# Shaping a minibinder for a Formosa DUF4252 protein

The target is a DUF4252 domain-containing protein from Formosa.

Target sequence: MKAQHSIFILAICFTLFLTSCNSTPTLQTYIVDHQEAPNFTTVDLPLSVLKVDQTKLNEDQKTAYNAIKRLNFLGYKKETTDSDTYLNEKTQVENILNDEAYNELMVINNHGGKFTLKYLGDDDQSIDELIVYGNAKDTGFGILRVLGDDMNPSQIMSLAKVLEQGDVDMSQVEGLVKFFN

Starting binder: SDNDFIGFIIKIIALAILIIVIYHKAKKNGNEESSKRAKRIAKRLLKKAEKGELDFDELMKIVLKL

Modelled complex:
């Protein structure tokens, strides 16, 4: 009798764990699910795509440079005859970004589109992801993520001066260029 | 050209990071005037970004004052 109750209790607990694993889509799971889908463009790059002379970085800049792991982009370009798919995908992304985990920084409205800037992190001095979501009316949408580990904004700002002057390895960003053309 | 587009993306990222820094420093100072000043700076930068007038040199000048 007690062995049957223990097996039954274990089965119930295992079943509950399985149902708990079916959480709401995250931005990461959305991107992985769509990276090879029609009309989507994916670019995933190390920070080294920006050709920076690392021997000239000070210690704060080196810490910031090493905290940034990858730059990730997913874009959807609307085809003229595909308005329902565009609206469905745009709505899914916007619903994901409405989750409280995504801390909103600002919304930029430009005549050609709308940019929403957010971050993920429990502490505004230790950020995991910086997110730029852009939506251009009837043209498409894009999600740019700066992925990192314990990214410190003040240290990253000290690095920004160097990054702005760096050359870009254009062979690695060809997908981005084609998407925006 | 292609570097101009990458430069634009870098400016948007830099703006986001600057906003985080401004608000953190205002929170660390812990007074109402610092918070109001941070909101005014952020609002001004937002208006410039919406007009397409955001300039990286201007962003860096603001950083140097922090």
């Amino acid at each position: 009798m007690k062995a049957q109750h223990s097996i039954f209790i274990l089965a119930i607990c295992f079943t509950l764990f399985l149902t708990s694993c079916n959480s709401t889509p995250t931005l990461q799971t959305y991107i992985v699910d769509h990276q090879e889908a029609p009309n989507f463009t994916t670019v995933d790059l190390p920070l080294s795509v920006l050709k920076v002379d690392q021997t000239k970085l000070n210690e704060d800049q080196k810490t910031a440079y090493n905290a940034i792991k990858r730059l990730n982009f997913l874009g959807y370009k609307k085809e003229t005859t595909d308005s329902d798919t565009y609206l469905n995908e745009k709505t899914q992304v916007e619903n994901i970004l409405n989750d409280e985990a995504y801390n909103e920084l600002m919304v930029i409205n430009n005549h050609g589109g709308k940019f929403t800037l957010k971050y993920l992190g429990d502490d505004d001095q230790s950020i995991d992801e910086l997110i730029v979501y852009g939506n251009a009316k009837d043209t498409g949408f894009g999600i740019l993520r700066v992925l990192g580990d314990d990214m410190n904004p003040s240290q990253i700002m000290s690095l920004a001066k160097v990054l702005e002057q760096g050359d870009v390895d254009m062979s690695q960003v060809e997908g981005l260029v084609k998407f925006f053309n | 050209s292609d570097n101009d587009f990458i430069g634009f993306i870098i400016k948007i990222i830099a703006l986001a990071i600057l906003i985080i820094v401004i608000y953190h420093k205002a929170k660390k100072n812990g007074n109402e005037e610092s918070s109001k000043r941070a909101k005014r700076i952020a609002k001004r930068l937002l208006k410039k970004a919406e007009k397409g007038e955001l300039d990286f040199d201007e962003l860096m000048k603001i950083v140097l004052k922090l």

All structures and binding effects described here come from computation, not experiment.

## The binder's first helix and its neighbors

Round 1 makes L18E and I19V in helix 1 of the starting binder, which has no reliable pose from which to read contacts. Predicted binding is reduced. The variant cannot be placed reliably either, leaving the drop unexplained, and the starting design remains the incumbent.

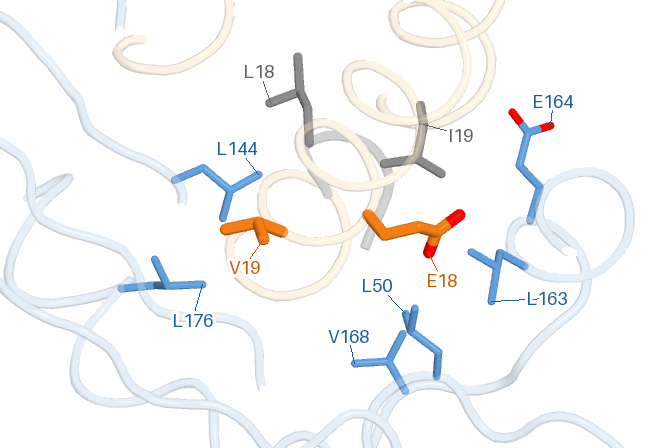
L18E and I19V near target L50, L144 and L163, with old side chains gray, new ones orange and target residues blue. Each close-up shows one of several predicted models, with close polar atoms joined by dashes; the description keeps to bonds found in a majority of the models.

Round 2 tries I12L and A16V, again at positions without known partners. Computed binding goes down. No dependable pose emerges to suggest why, and both mutations are dropped.

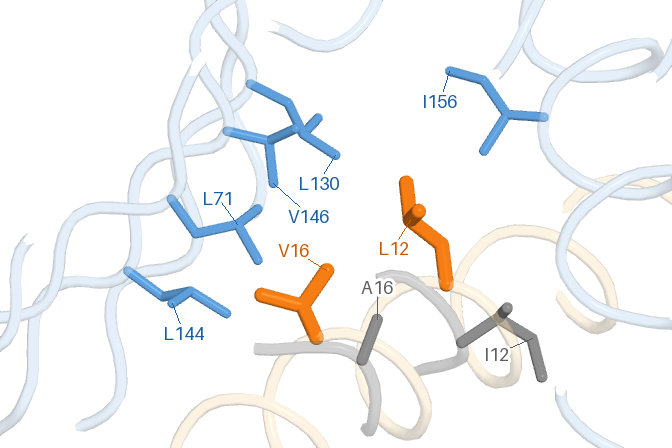
I12L and A16V, with target L130, L144 and V146.

Round 3 combines F8Y, V21I and, in helix 3, L64F, all with unknown prior contacts. Predicted binding is greatly improved, making this the incumbent. A pose now emerges: binder Y8 lies against target F115, and binder I21 against target P153, S154 and M157, while F64 has no consistent partner. Isoleucine's extra carbon may fill its patch better, but no single mutation can be credited.

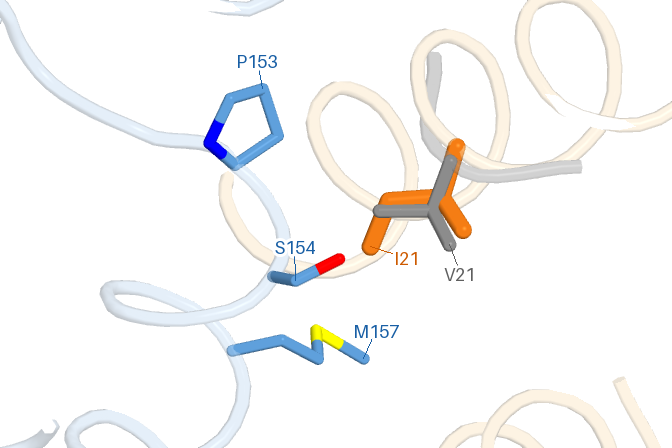
V21I, with target P153, S154 and M157.

## Along the target's strands

Round 4 brings A42I and E50D to helix 2. Binder A42 grazes target M106, while E50 rests on target I108 and N109 and hydrogen-bonds to the latter's backbone. The pair is expected to reduce affinity and is discarded. D50 keeps that bond and adds one from its backbone to target N110, but loses the packing, perhaps because aspartate is shorter. I42 finds no lasting contact.

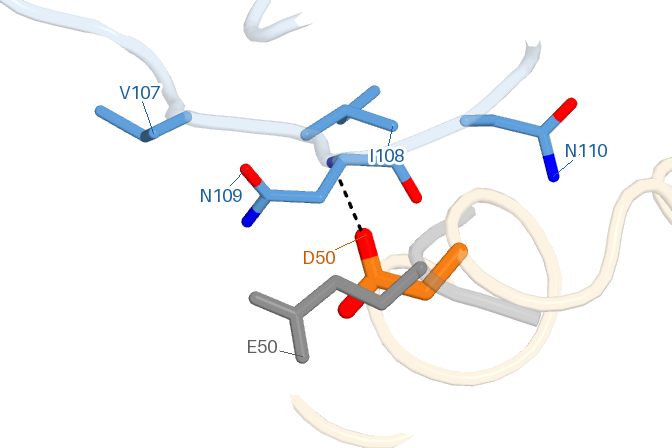
E50D, with target I108, N109 and N110.

Round 5 tests N3M and I13A. Binder N3 only brushes target M170, whereas I13 sits on target L144 and V146. Computed binding falls steeply, so the incumbent stays. The variant has no trustworthy pose; alanine may leave a gap over these hydrophobic strand residues, though N3M could contribute.

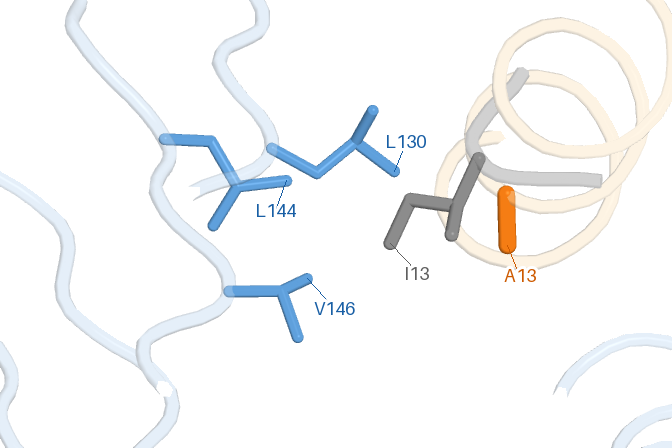
I13A on the earlier pose, with target L130, L144 and V146.

Round 6 introduces I12Y and I20W. Binder I12 touches target L117 and V132, and I20 nestles among target L105, Y119, D124 and P153. Predicted binding is sharply reduced, and neither is kept. The pose becomes uncertain, suggesting that one or both aromatic side chains are too bulky.

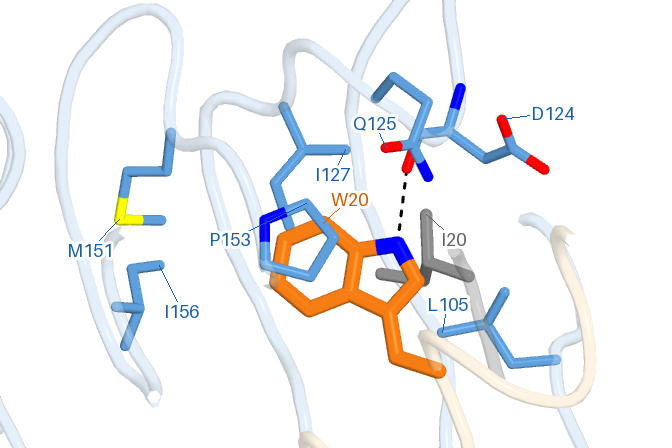
I20W, with target L105, D124 and P153.

## Around the target helix bearing M157

Round 7 pairs I17L with V63F. Binder I17 contacts target L130, P153, I156 and M157, and V63 meets only target M157. Computed binding goes up, and both mutations carry forward. L17 keeps the same partners, while F63 spreads across target S154, M157 and S158. The ring's wider reach is a plausible cause, although leucine may also fit better.

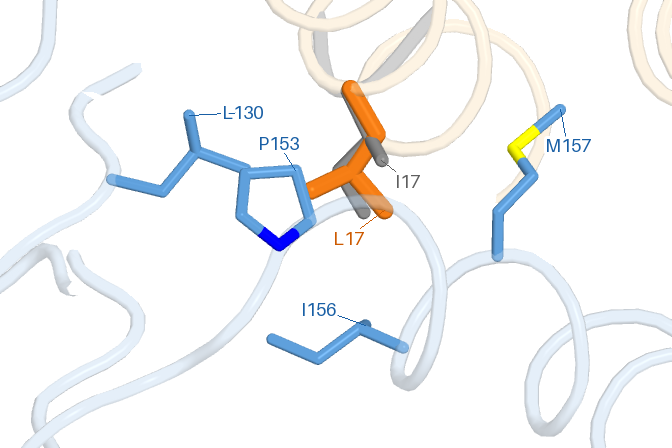
I17L, with target L130, P153, I156 and M157.

Round 8 makes L46K and F56M. Binder L46 lies on target M106 and I108, and F56 on target A160, K161 and E164. Together they are expected to enhance affinity, and they join the incumbent. K46 gives up target I108 but hydrogen-bonds to the backbone of target V107, and M56 retains the ring's partners. Elsewhere, binder L18 reaches target M157, and binder D57 forms a salt bridge with target K161. The gain may come from these added contacts.

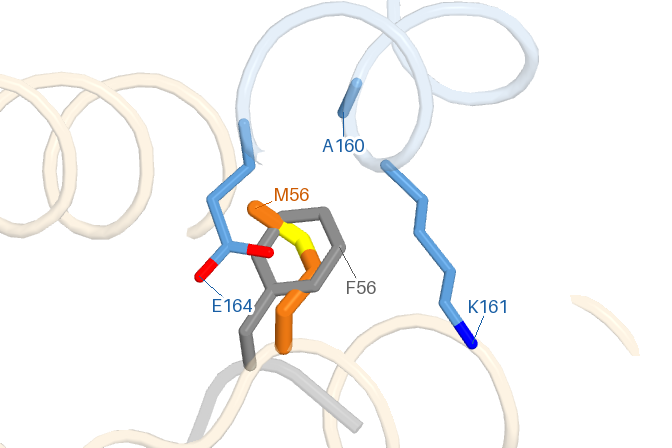
F56M, with target A160, K161 and E164.

## Between the target's strands and helix

Round 9 combines L15A, I20F and M56E. Binder L15 touches target M106 and L117, I20 occupies its site by target Y119, and M56 covers target A160, K161 and E164. Predicted binding is greatly reduced, and the set is rejected. F20 keeps its neighbors, but A15 scarcely reaches target M106, and E56 puts a negative charge beside target E164. Lost packing and repulsion probably both matter.

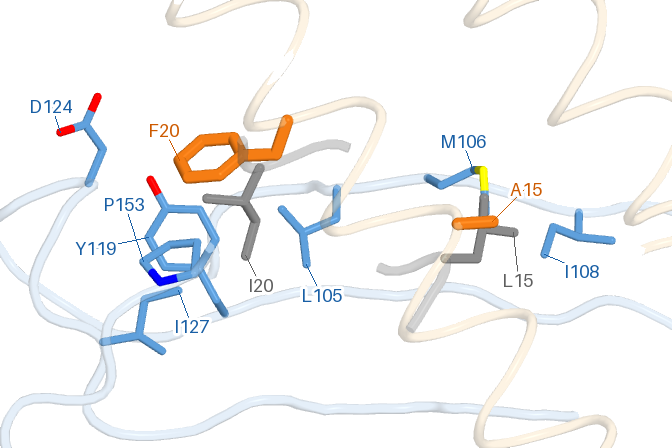
I20F and L15A, with target L105, M106, Y119 and P153.

Round 10 tries L15I and L18K, where the first leucine meets target M106 and L117 and the second meets target M157. Computed binding drops a long way, leaving the incumbent in place. With no reliable pose, the cause is conjecture: isoleucine's branching may fit poorly, or lysine may bring charge into a nonpolar contact.

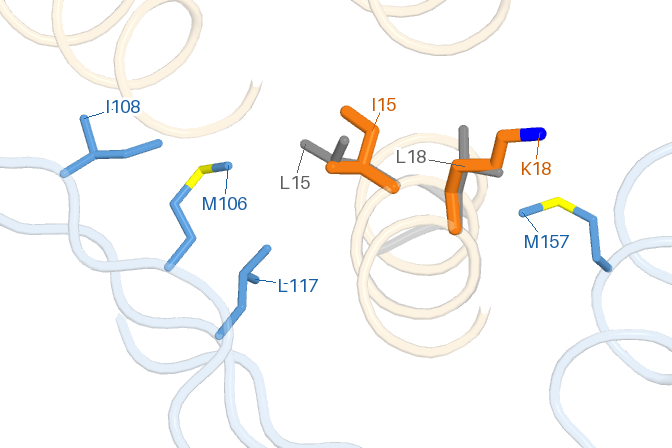
L15I and L18K, with target M106, L117 and M157.

## The two ends of the interface

Round 11 tests Y8F, I19T and K27R. Binder Y8 now just grazes target N110, I19 leans on target L105 and M106, and K27 forms a salt bridge with target D124. Predicted binding is essentially unchanged, so none is adopted. F8 brushes target F115, T19 holds only target L105, and R27 preserves the bridge, suggesting that either positive side chain serves.

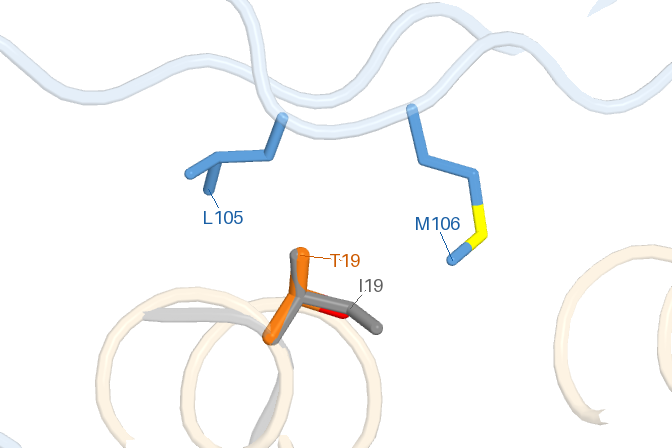
I19T, with target L105 and M106.

Round 12 makes D2L and F5M. Binder D2 contacts target M170 and V177, and F5 contacts target L176, V177 and F180. Computed binding holds about level, and the incumbent stands. L2 keeps only target M170 and M5 only target F180. This end may be forgiving, or new packing by binder Y8 and I12 may compensate.

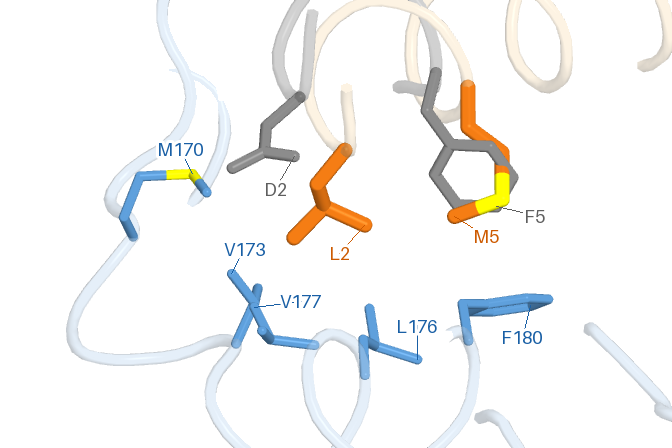
D2L and F5M, with target M170, L176, V177 and F180.

## The target's helical face

Round 13 introduces I6T, L17R and I21Q. Binder I6 touches target V168 and V173, while L17 and I21 share the patch around target P153 and M157. The trio is expected to reduce affinity severely and is set aside. No clear pose survives. All three replace hydrocarbon with polar groups, and burying arginine near target L130 and I156 could be especially costly.

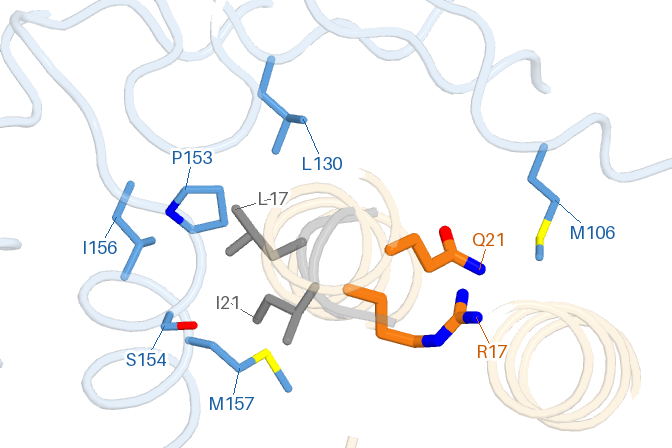
L17R and I21Q on the earlier pose, with target L130, P153, I156 and M157.

Round 14 alters helix 3 with M56Q, D57Y and F63G. Binder M56 spans target A160, K161 and E164, D57 pairs with target K161, and F63 covers target S154, M157 and S158. Computed binding goes down heavily, and all three are dropped. Q56 retains only target E164, and neither Y57 nor G63 holds a contact. Losing the salt bridge and so much packing together likely explains the fall.

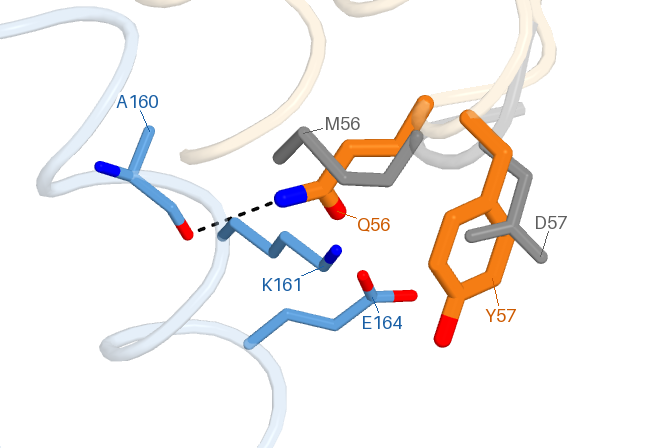
M56Q and D57Y, with target A160, K161 and E164.

## The hydrophobic center and its margins

Round 15 tries Y8F, I13V and Y23R. Binder Y8 skims target N110, I13 now rests on target L130 and V146, and Y23 has no regular partner. Predicted binding barely moves, so the incumbent is retained. F8 lightly meets target F115, and V13 keeps both contacts, apparently still large enough. R23 touches target L105 and hydrogen-bonds to the backbone of target E104, without evident net benefit.

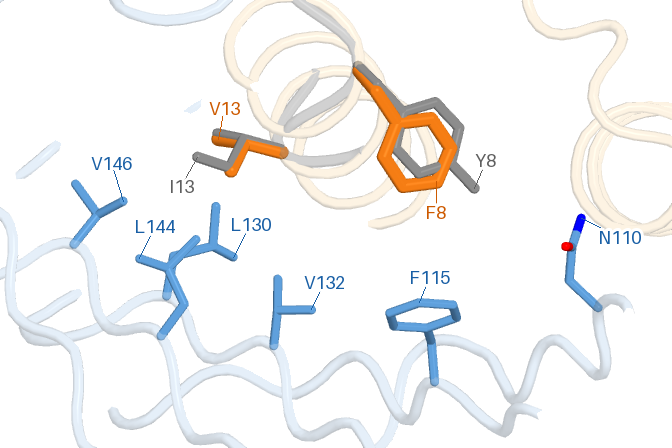
I13V and Y8F, with target N110, F115, L130 and V146.

Round 16 combines D2L, I6L and I10A. Binder D2 meets target M170 and V177, I6 meets target V168 and V173, and I10 meets target L50, L163 and E164. Little change in affinity is expected, and the mutations are not kept. L2 holds both partners, but L6 keeps only target V168 and A10 only target E164. Fresh contacts from binder Y8 and I12 may offset the losses.

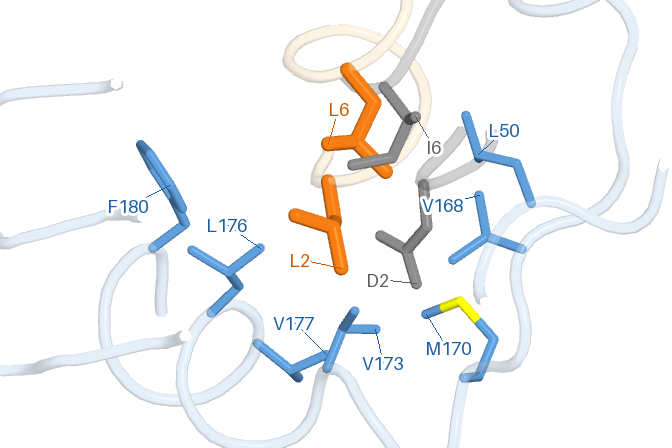
D2L and I6L, with target V168, M170, V173 and V177.

Round 17 makes Y8F, I9L and M60F. Binder Y8 grazes target N110, I9 brushes target L144 and L176, and M60 lies on target M157 and K161. Computed binding stays about the same, as does the choice of incumbent. F8 settles on target F115, L9 on target L144, and F60 adds target A160. However, binder I6, I10 and I13 lose contacts, and binder D57 nears the like charge of target E164, so the effects may cancel.

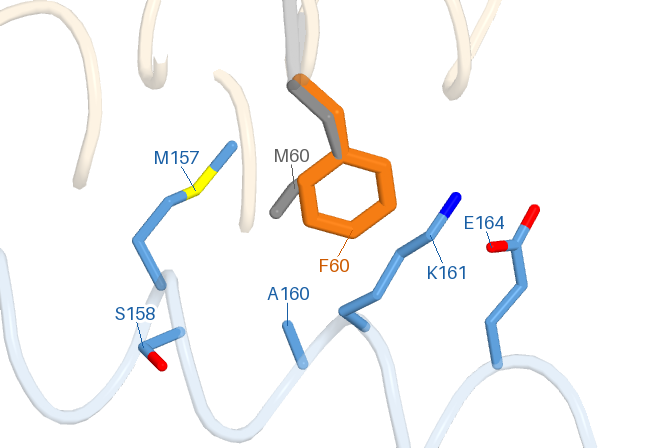
M60F, with target M157, A160 and K161.

## The whole interface

The best design is the incumbent from round 8, carrying F8Y, I17L, V21I, L46K, F56M, V63F and L64F. Its predicted binding is greatly improved over the start, and its interface is modelled with confidence.

Final binder: SDNDFIGYIIKIIALALLIIIIYHKAKKNGNEESSKRAKRIAKRLKKKAEKGELDMDELMKIFFKL

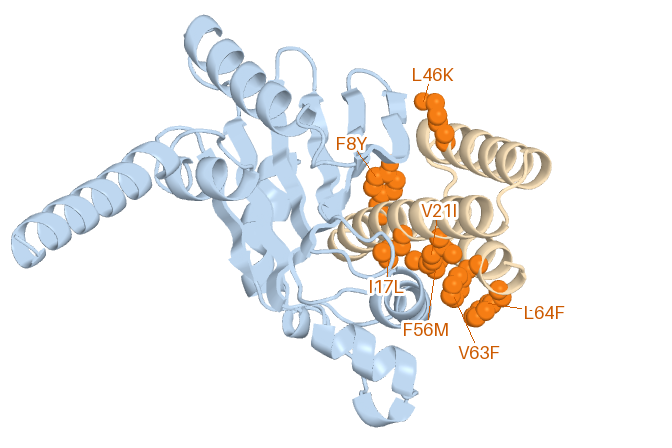
The final complex, with the target pale blue, the binder pale orange and side chains that differ from the start as orange spheres.

The predictions favor an aliphatic core on binder helix 1. I12, I13 and L15 lie on the target's strands, L17 and I20 span strands and helix, and L18 and I21 meet target M157. On binder helix 3, they favor methionine at 56, an acid at 57 facing target K161, and a broad hydrophobic side chain at 63. Around this core, long polar side chains appear to suit: a positive one at binder 27 for target D124, and binder K46 and E50 for the target's strand backbone.

Binder positions 2, 5, 8, 10, 19 and 23 look more tolerant, although every mutation is tested in company. The predictions disfavor combinations that shrink binder 13 or 15 to alanine, put aromatic rings at 12 or 20, bring charged or polar groups to 17, 18 or 21, strip the side chain from 63, or place an acid at 56 beside target E164.